# Tuning a minibinder against a Clostridium ethanolamine utilization protein

The target is an ethanolamine utilization protein from Clostridium.

Target sequence: MNNEKLVELITKEVIRRMKAIIEENNSIKNKILILEHNENMCPIVKKRLEENNIIADSIDTMKDINEYKCILIQNISNNELRNISQGYGSSKKEKLIVDLILKGEKLYALEKGVEFEEYKDVAPKVLINVFEEYKNKLELFGVVFTSLKSIISNTNKVEKTIKEVVKKEENIKNNMESIVNEKCCIGNERVLNKKLISEMDIRNLKKEGVSEIIVAKKSIITPLAKDFARINNLVIKVES

Starting binder: SDEILEKYRKLIKEAKTEEDKKKVATLIFNELFRKRMPDPFEFGFWKRVARKYPTQFLEIFGEIISQ

In silico complex, binder last:
């Protein structure tokens, strides 16, 4: 196996097991961080997130940065764009954004929230190009400009995959318990701890490859179950 | 590539504090997982999860690379 395939397999398995850690701690909610103060939170953005089962924290309510599925800049003014593009932060919002970039965090920004974009059809092109250069710098810093629709889709895609793995892990545990029970019967033996043994019980065990069934002394085996076992060459033994 | 995995095994053994473990988890993501997680949304999210549970992440990663 070449090294690239090995690393790919390692990556997938690590992520799979990390999803189980999230399940065990039940601690990562479907929430994003919006890098705005409460008074600047857009009601439309907030409503759309709520309609899609996404909790939004602000700069004023933020928790540990590692609790969020996404770190989102709702708006970038012309002054903020210039300042951040030069690694400069004067406001709390600007300082936080620059600090997160320095720490290697992936940040997202709404295209519709970029102030200079509103003037593209009316302002001198040379001035617009200055702001485009600032925006290009933020992209080089690792800021991804996108739509709210994309943010919602990606956030809920991650949430869905976590929930599917949780359900899959529960099914794997149930299947492993079933498999262990089957494996306890790999010697073609199965113990039935039921008072009434029906034809369906015997039919299901035949489907599982069982050839020998052990029942308790007090178990009642229906005539139909006895006939099915006899016809299908299943041996019924009474527990000694 | 095997030299890289042995580097990580050594770093995991030497990480004593939670802060050290967070640094090692971040390093593994930046050096190893970035190329295999092309979606920047997923990469950013899982890196933050690994920093939230750095001991569990390093135990899992160390166990897998020992196989």
């Amino acid at each position: 196996m070449n090294n690239e395939k090995l690393v790919e397999l390692i990556t997938k398995e690590v992520i799979r097991r990390m999803k189980a850690i999230i399940e065990e701690n039940n601690s990562i909610k479907n929430k994003i961080l919006i890098l705005e103060h409460n008074e600047n939170m857009c009601p439309i953005v907030k409503k759309r997130l709520e309609e899609n089962n996404i909790i939004a924290d602000s700069i004023d309510t933020m928790k540990d940065i590692n609790e969020y599925k996404c770190i989102l800049i709702q708006n970038i003014s012309n002054n903020e764009l210039r300042n951040i593009s030069q690694g400069y932060g004067s406001s709390k919002k600007e300082k936080l954004i620059v600090d997160l970039i320095l720490k290697g965090e992936k940040l997202y920004a709404l295209e519709k929230g970029v102030e200079f974009e509103e003037y593209k059809d009316v302002a001198p092109k040379v001035l617009i190009n200055v702001f485009e250069e600032y925006k290009n710098k933020l992209e080089l810093f690792g800021v991804v400009f996108t739509s709210l629709k994309s943010i919602i889709s990606n956030t809920n895609k991650v949430e869905k995959t976590i929930k599917e793995v949780v359900k899959k892990e529960e099914n794997i545990k149930n299947n492993m318990e079933s498999i262990v029970n089957e494996k306890c019967c790999i010697g073609n033996e199965r113990v039935l701890n039921k008072k009434l043994i029906s034809e369906m019980d015997i039919r299901n065990l035949k489907k599982e490859g069982v050839s020998e069934i052990i029942v308790a002394k007090k178990s009642i085996i229906t005539p139909l179950a006895k006939d099915f076992a006899r016809i299908n060459n299943l041996v019924i033994k009474v527990e000694s | 590539s095997d030299e890289i995995l042995e580097k990580y095994r050594k770093l995991i053994k030497e990480a004593k504090t939670e802060e050290d473990k967070k640094k090692v988890a971040t390093l593994i993501f930046n050096e190893l997982f970035r190329k295999r997680m092309p979606d920047p949304f997923e990469f950013g999210f899982w890196k933050r999860v690994a920093r939230k549970y750095p001991t569990q992440f390093l135990e899992i990663f160390g166990e897998i690379i020992s196989q």

Every structure and binding effect described here is inferred by computation rather than measured.

## Aromatic contacts on binder helices 2 and 3

After F33H+F41E+V49L, the binder shows a large predicted loss in affinity relative to the starting design, our first running best. In that design, binder F33 rests on target T11 and V14, and binder V49 on target I22 and I28. Binder F41 nestles among target K69, C70, Y108, N154, T155 and V158. The variant cannot be placed reliably on the target, so its new contacts are unknown. Burying a charge in place of the F41 ring is plausibly costly, but any of the three mutations could contribute.

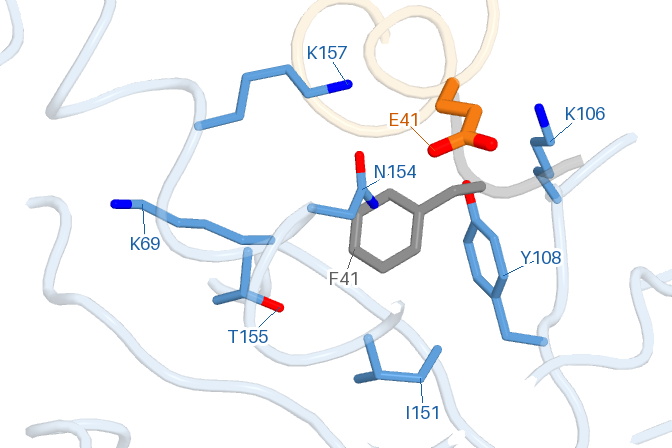
F41E near target K69, Y108 and N154, with the old side chain in gray, the new one in orange and target residues in blue. In every panel, a dashed line is a polar contact in that particular model; a bond that most other predictions lack is treated as absent in the text.

Next comes F33S+E42A+Q56R, and predicted binding worsens sharply. Binder E42 only grazes target K157 and V158, while binder Q56, on helix 4, leans on target I21. No dependable complex emerges for the variant. A small polar serine could hardly cover target T11 and V14 as F33 does, though its effect is not isolated here.

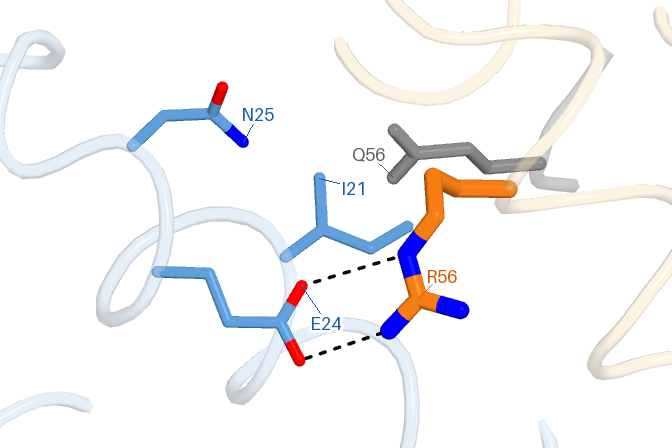
Q56R beside target I21, E24 and N25.

When it comes to F41W+W46L+K52E, modelled binding gets far worse. All three positions lie on helix 3. Binder W46 spreads across target I15, M18, K19, I22 and I162, and binder K52 forms a salt bridge with target E67. Without a trustworthy structure, chemistry offers several suspects: tryptophan may crowd the F41 site, leucine covers less surface than W46, and glutamate at 52 would face another negative charge.

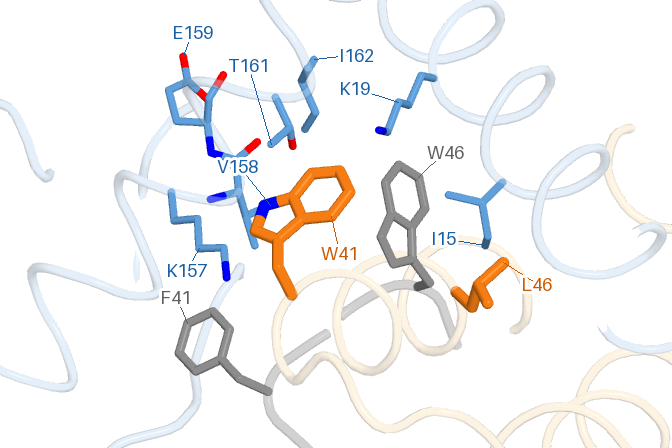
F41W+W46L overlaid on the running best's pose, near target I15, K19, V158 and I162.

## The middle of helix 3

Relative to the running best, R48K seems, in the prediction, to strongly disfavor complex formation. Binder R48 lies against target N66, I71 and E105, hydrogen bonds to the backbone of target Y68 and K69, and forms a salt bridge with E105. Lysine keeps the charge, yet the variant finds no convincing position on the target. Since this mutation comes alone, it suggests that the site needs arginine's flat guanidinium group, which can donate hydrogen bonds across a wider span than lysine's amine.

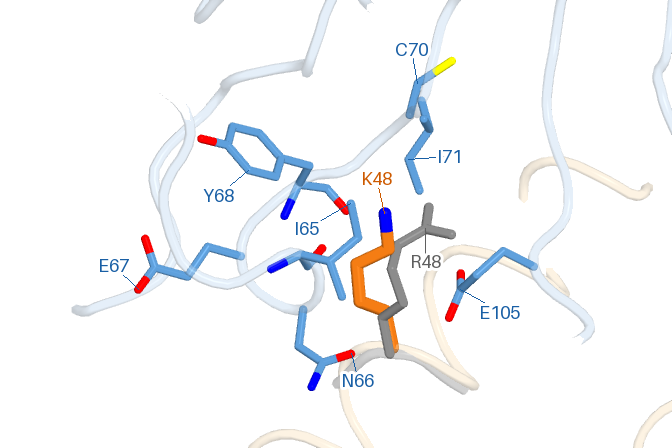
R48K overlaid on the running best's pose, near target N66, Y68, I71 and E105.

After F45H+A50L+F57Q, the binder is expected to lose much of its affinity. Binder F45 sits among target I28, K69, V158 and I162. Binder A50 just brushes target M18, which binder F57, from helix 4, covers along with target V14. The variant's placement is uncertain. Two hydrophobic rings give way to more polar groups, and leucine may be too large for position 50, but these effects cannot be separated.

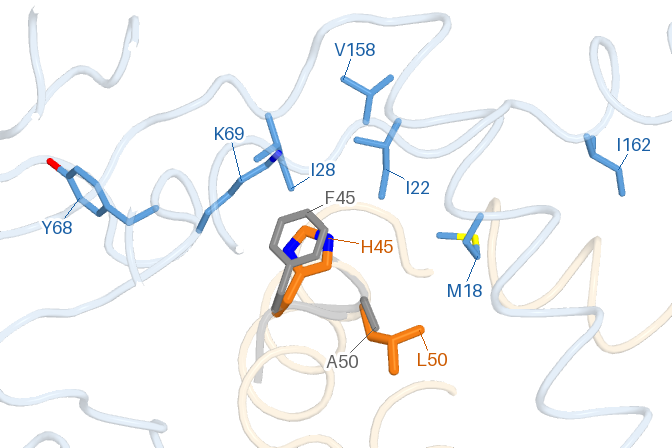
F45H+A50L among target M18, I28, K69, V158 and I162.

## Hydrophobic contacts on helices 4 and 3

With I64W, predicted binding holds about level. Near the end of helix 4, binder I64 touches target I10, E13, V14 and R17, whereas tryptophan reaches only I10 and E13. Elsewhere, the gains include a salt bridge from binder R36 to target E4, and the losses include the contact of binder M37 with target T11. These shifts may roughly cancel, and the mutation is not kept.

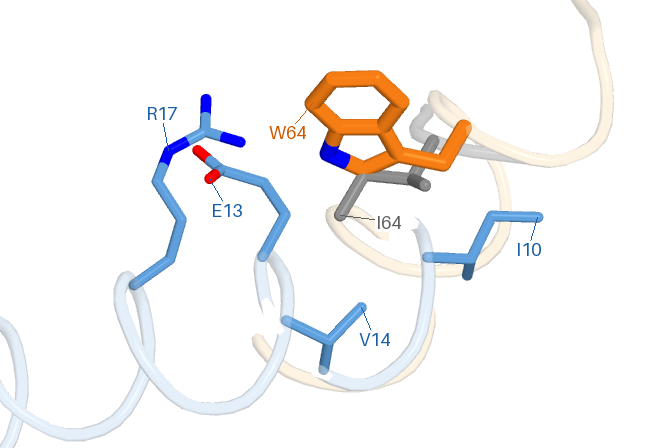
I64W beside target I10, E13, V14 and R17.

As for F45L, modelled binding stays about where it was. Leucine keeps target K69 and V158 but lets go of I28 and I162. Binder F41 also slips away from target K69, while binder I60 picks up target M18. An aromatic ring thus appears dispensable at 45 when a hydrophobic side chain replaces it. The starting design remains the running best.

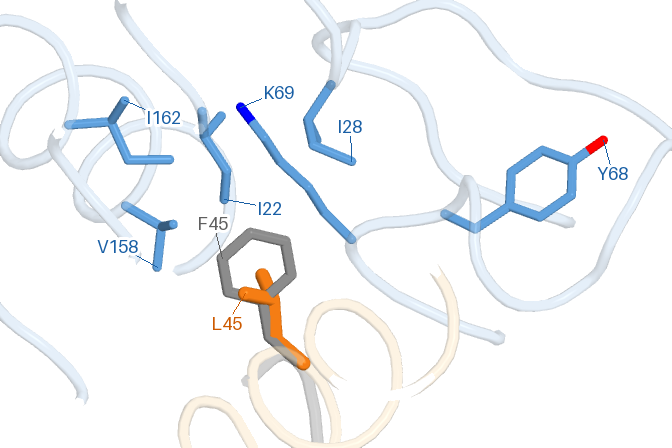
F45L among target I28, K69, V158 and I162.

## Polar contacts along helix 3 and the following loop

Relative to the running best, F45D+R48V+Y53F is predicted to heavily disfavor the complex. Binder Y53, in the loop after helix 3, touches target I21 and N25 and hydrogen bonds to target S27. The variant yields no credible bound structure. Phenylalanine lacks the tyrosine hydroxyl, valine cannot reproduce the polar bonds of R48, and aspartate brings charge to the largely hydrophobic site of F45, so each could do harm.

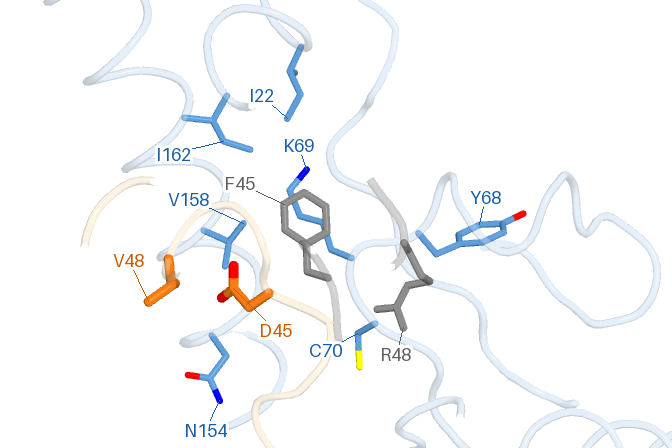
F45D+R48V overlaid on the running best's pose, near target Y68, K69, V158 and I162.

After R48K+A50D+Y53W, computed affinity falls far below that of the running best, and the binding arrangement is unresolved. R48K was already damaging alone and may be explanation enough. Whether an aspartate near target M18 or a bulkier ring near target S27 adds to the damage is unknown.

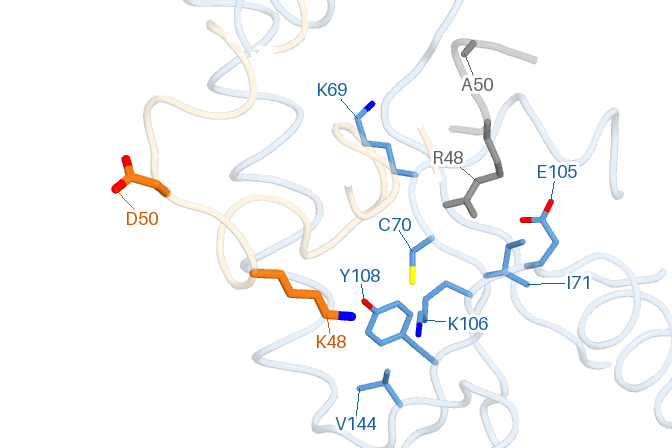
R48K+A50D overlaid on the running best's pose, near target K69, I71, E105 and Y108.

The next mutation is E42R, and predicted binding worsens. Glutamate lightly touches target K157 and V158, while arginine skims target I15 instead. Binder K52 loses its salt bridge to target E67, though it gains a hydrogen bond to the backbone of target S27, and binder R34 comes close to the like charge of target K106. Reversing a charge at the rim may therefore unsettle electrostatics elsewhere in the interface.

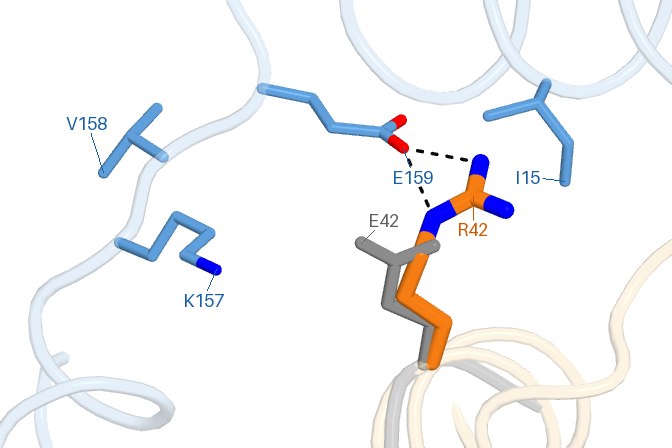
E42R with target I15, K157, V158 and E159.

## Along the target's N-terminal helix

Now, when it comes to I64V, modelled binding gets better, and this variant becomes the running best. Valine, one carbon smaller, keeps target I10, E13 and V14 and gives up R17. Binder I60 meanwhile trades target I21 for M18. Helix 4 may settle more comfortably, but the contacts do not fully explain the gain: I64W also lost R17, and F45L also brought I60 onto M18, both without benefit.

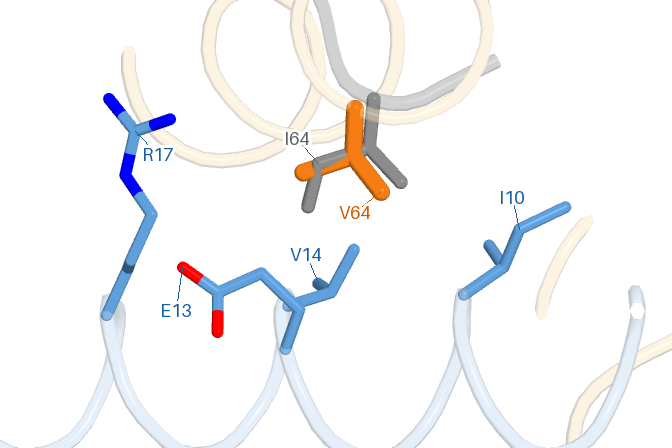
I64V beside target I10, E13, V14 and R17.

Relative to this running best, L32Y+R36N+G44S seems to favor formation of the modelled complex, and all three mutations are carried forward with I64V. On helix 2, binder L32 touches only target V7, while the larger tyrosine also reaches I10. Binder N36 retains the arginine's contacts with target V7, E8 and T11. On helix 3, binder G44 has no lasting partner, but serine meets target K106. Binder R48 sits less snugly against target E105 but keeps the salt bridge. Added surface at 32 and 44 could explain the gain, though no single mutation can claim it.

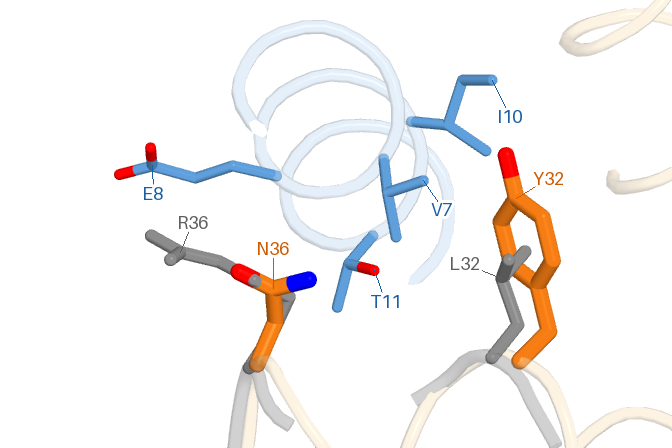
L32Y+R36N along target V7, E8, I10 and T11.

## Helix 3 and its neighbors

After F41H+R48I+Y53L, the binder shows a steep predicted drop in affinity from the updated running best, with no reliable fit to the target. Histidine is smaller and more polar than the F41 ring beside target Y108. Isoleucine cannot pair with target E105, and leucine has no side-chain group to bond with target S27. Any of these may matter.

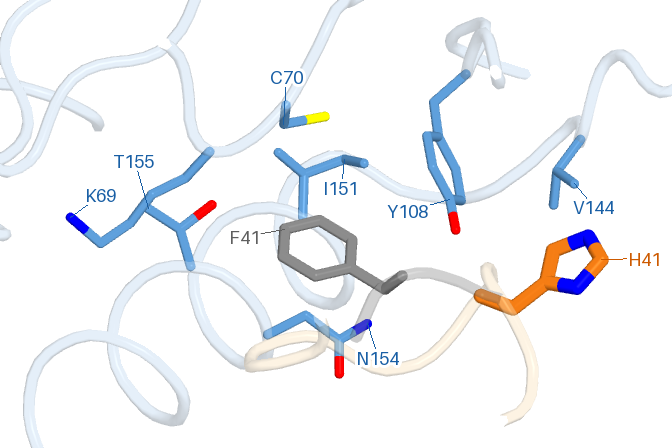
F41H overlaid on the running best's pose, near target K69, C70, Y108 and N154.

With V49P+Q56M+E63R, predicted binding worsens greatly, and the new contacts cannot be established. Binder V49 meets target I22 and I28 from within helix 3, where proline would likely disrupt the backbone hydrogen bonds. Binder E63 forms a salt bridge with target R17, an attraction that arginine could turn into repulsion. Binder Q56 now makes only glancing contact with target I21, so it seems a less likely cause.

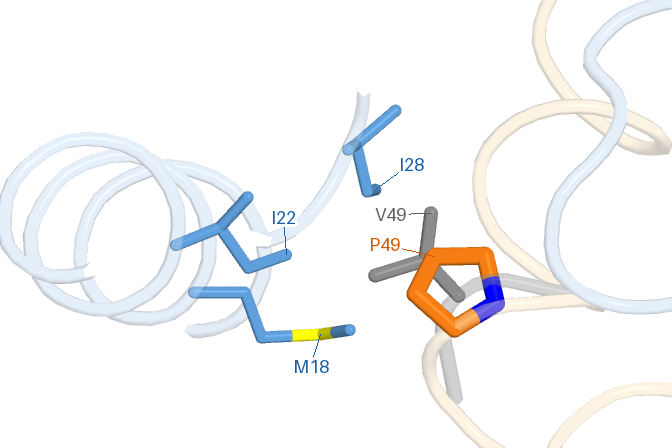
V49P beside target M18, I22 and I28.

Turning to F45N+K47E+R51E, computed binding gets much worse, and no clear binding mode emerges. Binder R51 hydrogen bonds to target N66 and forms a salt bridge with target E105, while binder K47 just reaches target G104. The new glutamates would put negative charge near E105, and asparagine would put a polar group in the hydrophobic site of F45. Both are plausible costs, and this variant cannot distinguish them.

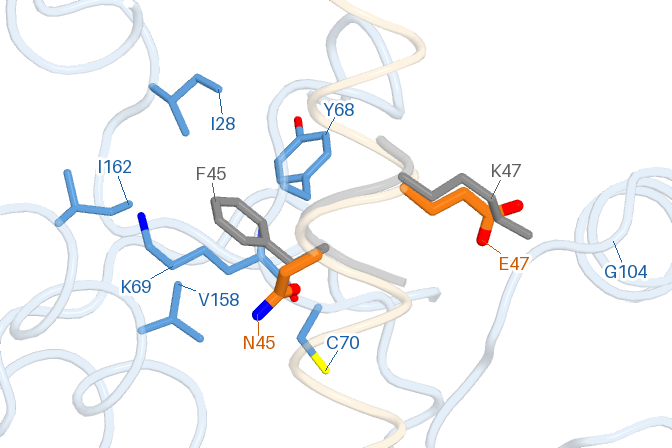
F45N+K47E overlaid on the running best's pose, near target I28, K69, G104 and V158.

## The whole interface

The best design overall carries L32Y+R36N+G44S+I64V. It is predicted to bind far better than the start, and its interface is modelled with confidence.

Final binder: SDEILEKYRKLIKEAKTEEDKKKVATLIFNEYFRKNMPDPFEFSFWKRVARKYPTQFLEIFGEVISQ

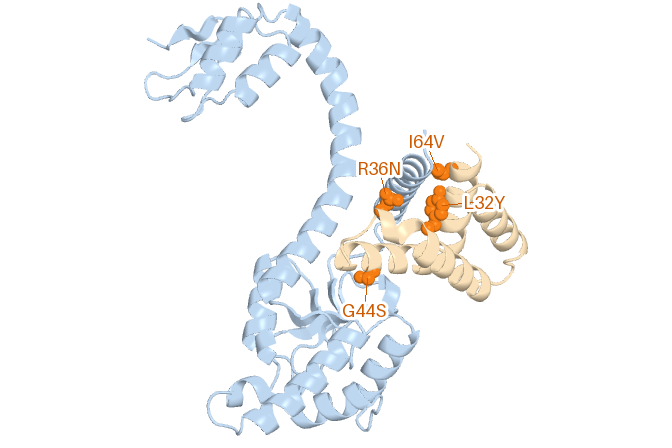
The final complex, with the target in pale blue, the binder in pale orange and the side chains that differ from the start as orange spheres.

The predictions favor a binder that keeps the hydrophobic face of helix 3: F41 beside target Y108, W46 across target I15, M18 and I22, and V49 against target I22 and I28. Binder position 45 accepts phenylalanine or leucine. The clearest single requirement is arginine at 48, bonding to the target backbone and E105, where even lysine falls far short. The favored design also retains binder E42, the hydrogen bond from binder Y53 to target S27, and the salt bridges from binder R51, K52 and E63 to target E105, E67 and R17, respectively.

Along the target's N-terminal helix, the predictions favor keeping binder F33 and F57 and using valine at 64. They also favor Y32 and N36 there, as a set with S44 on helix 3. They argue against reversing interface charges, replacing the contact phenylalanines with polar residues and putting proline in helix 3, although most of those warnings come from mutations tested in combination.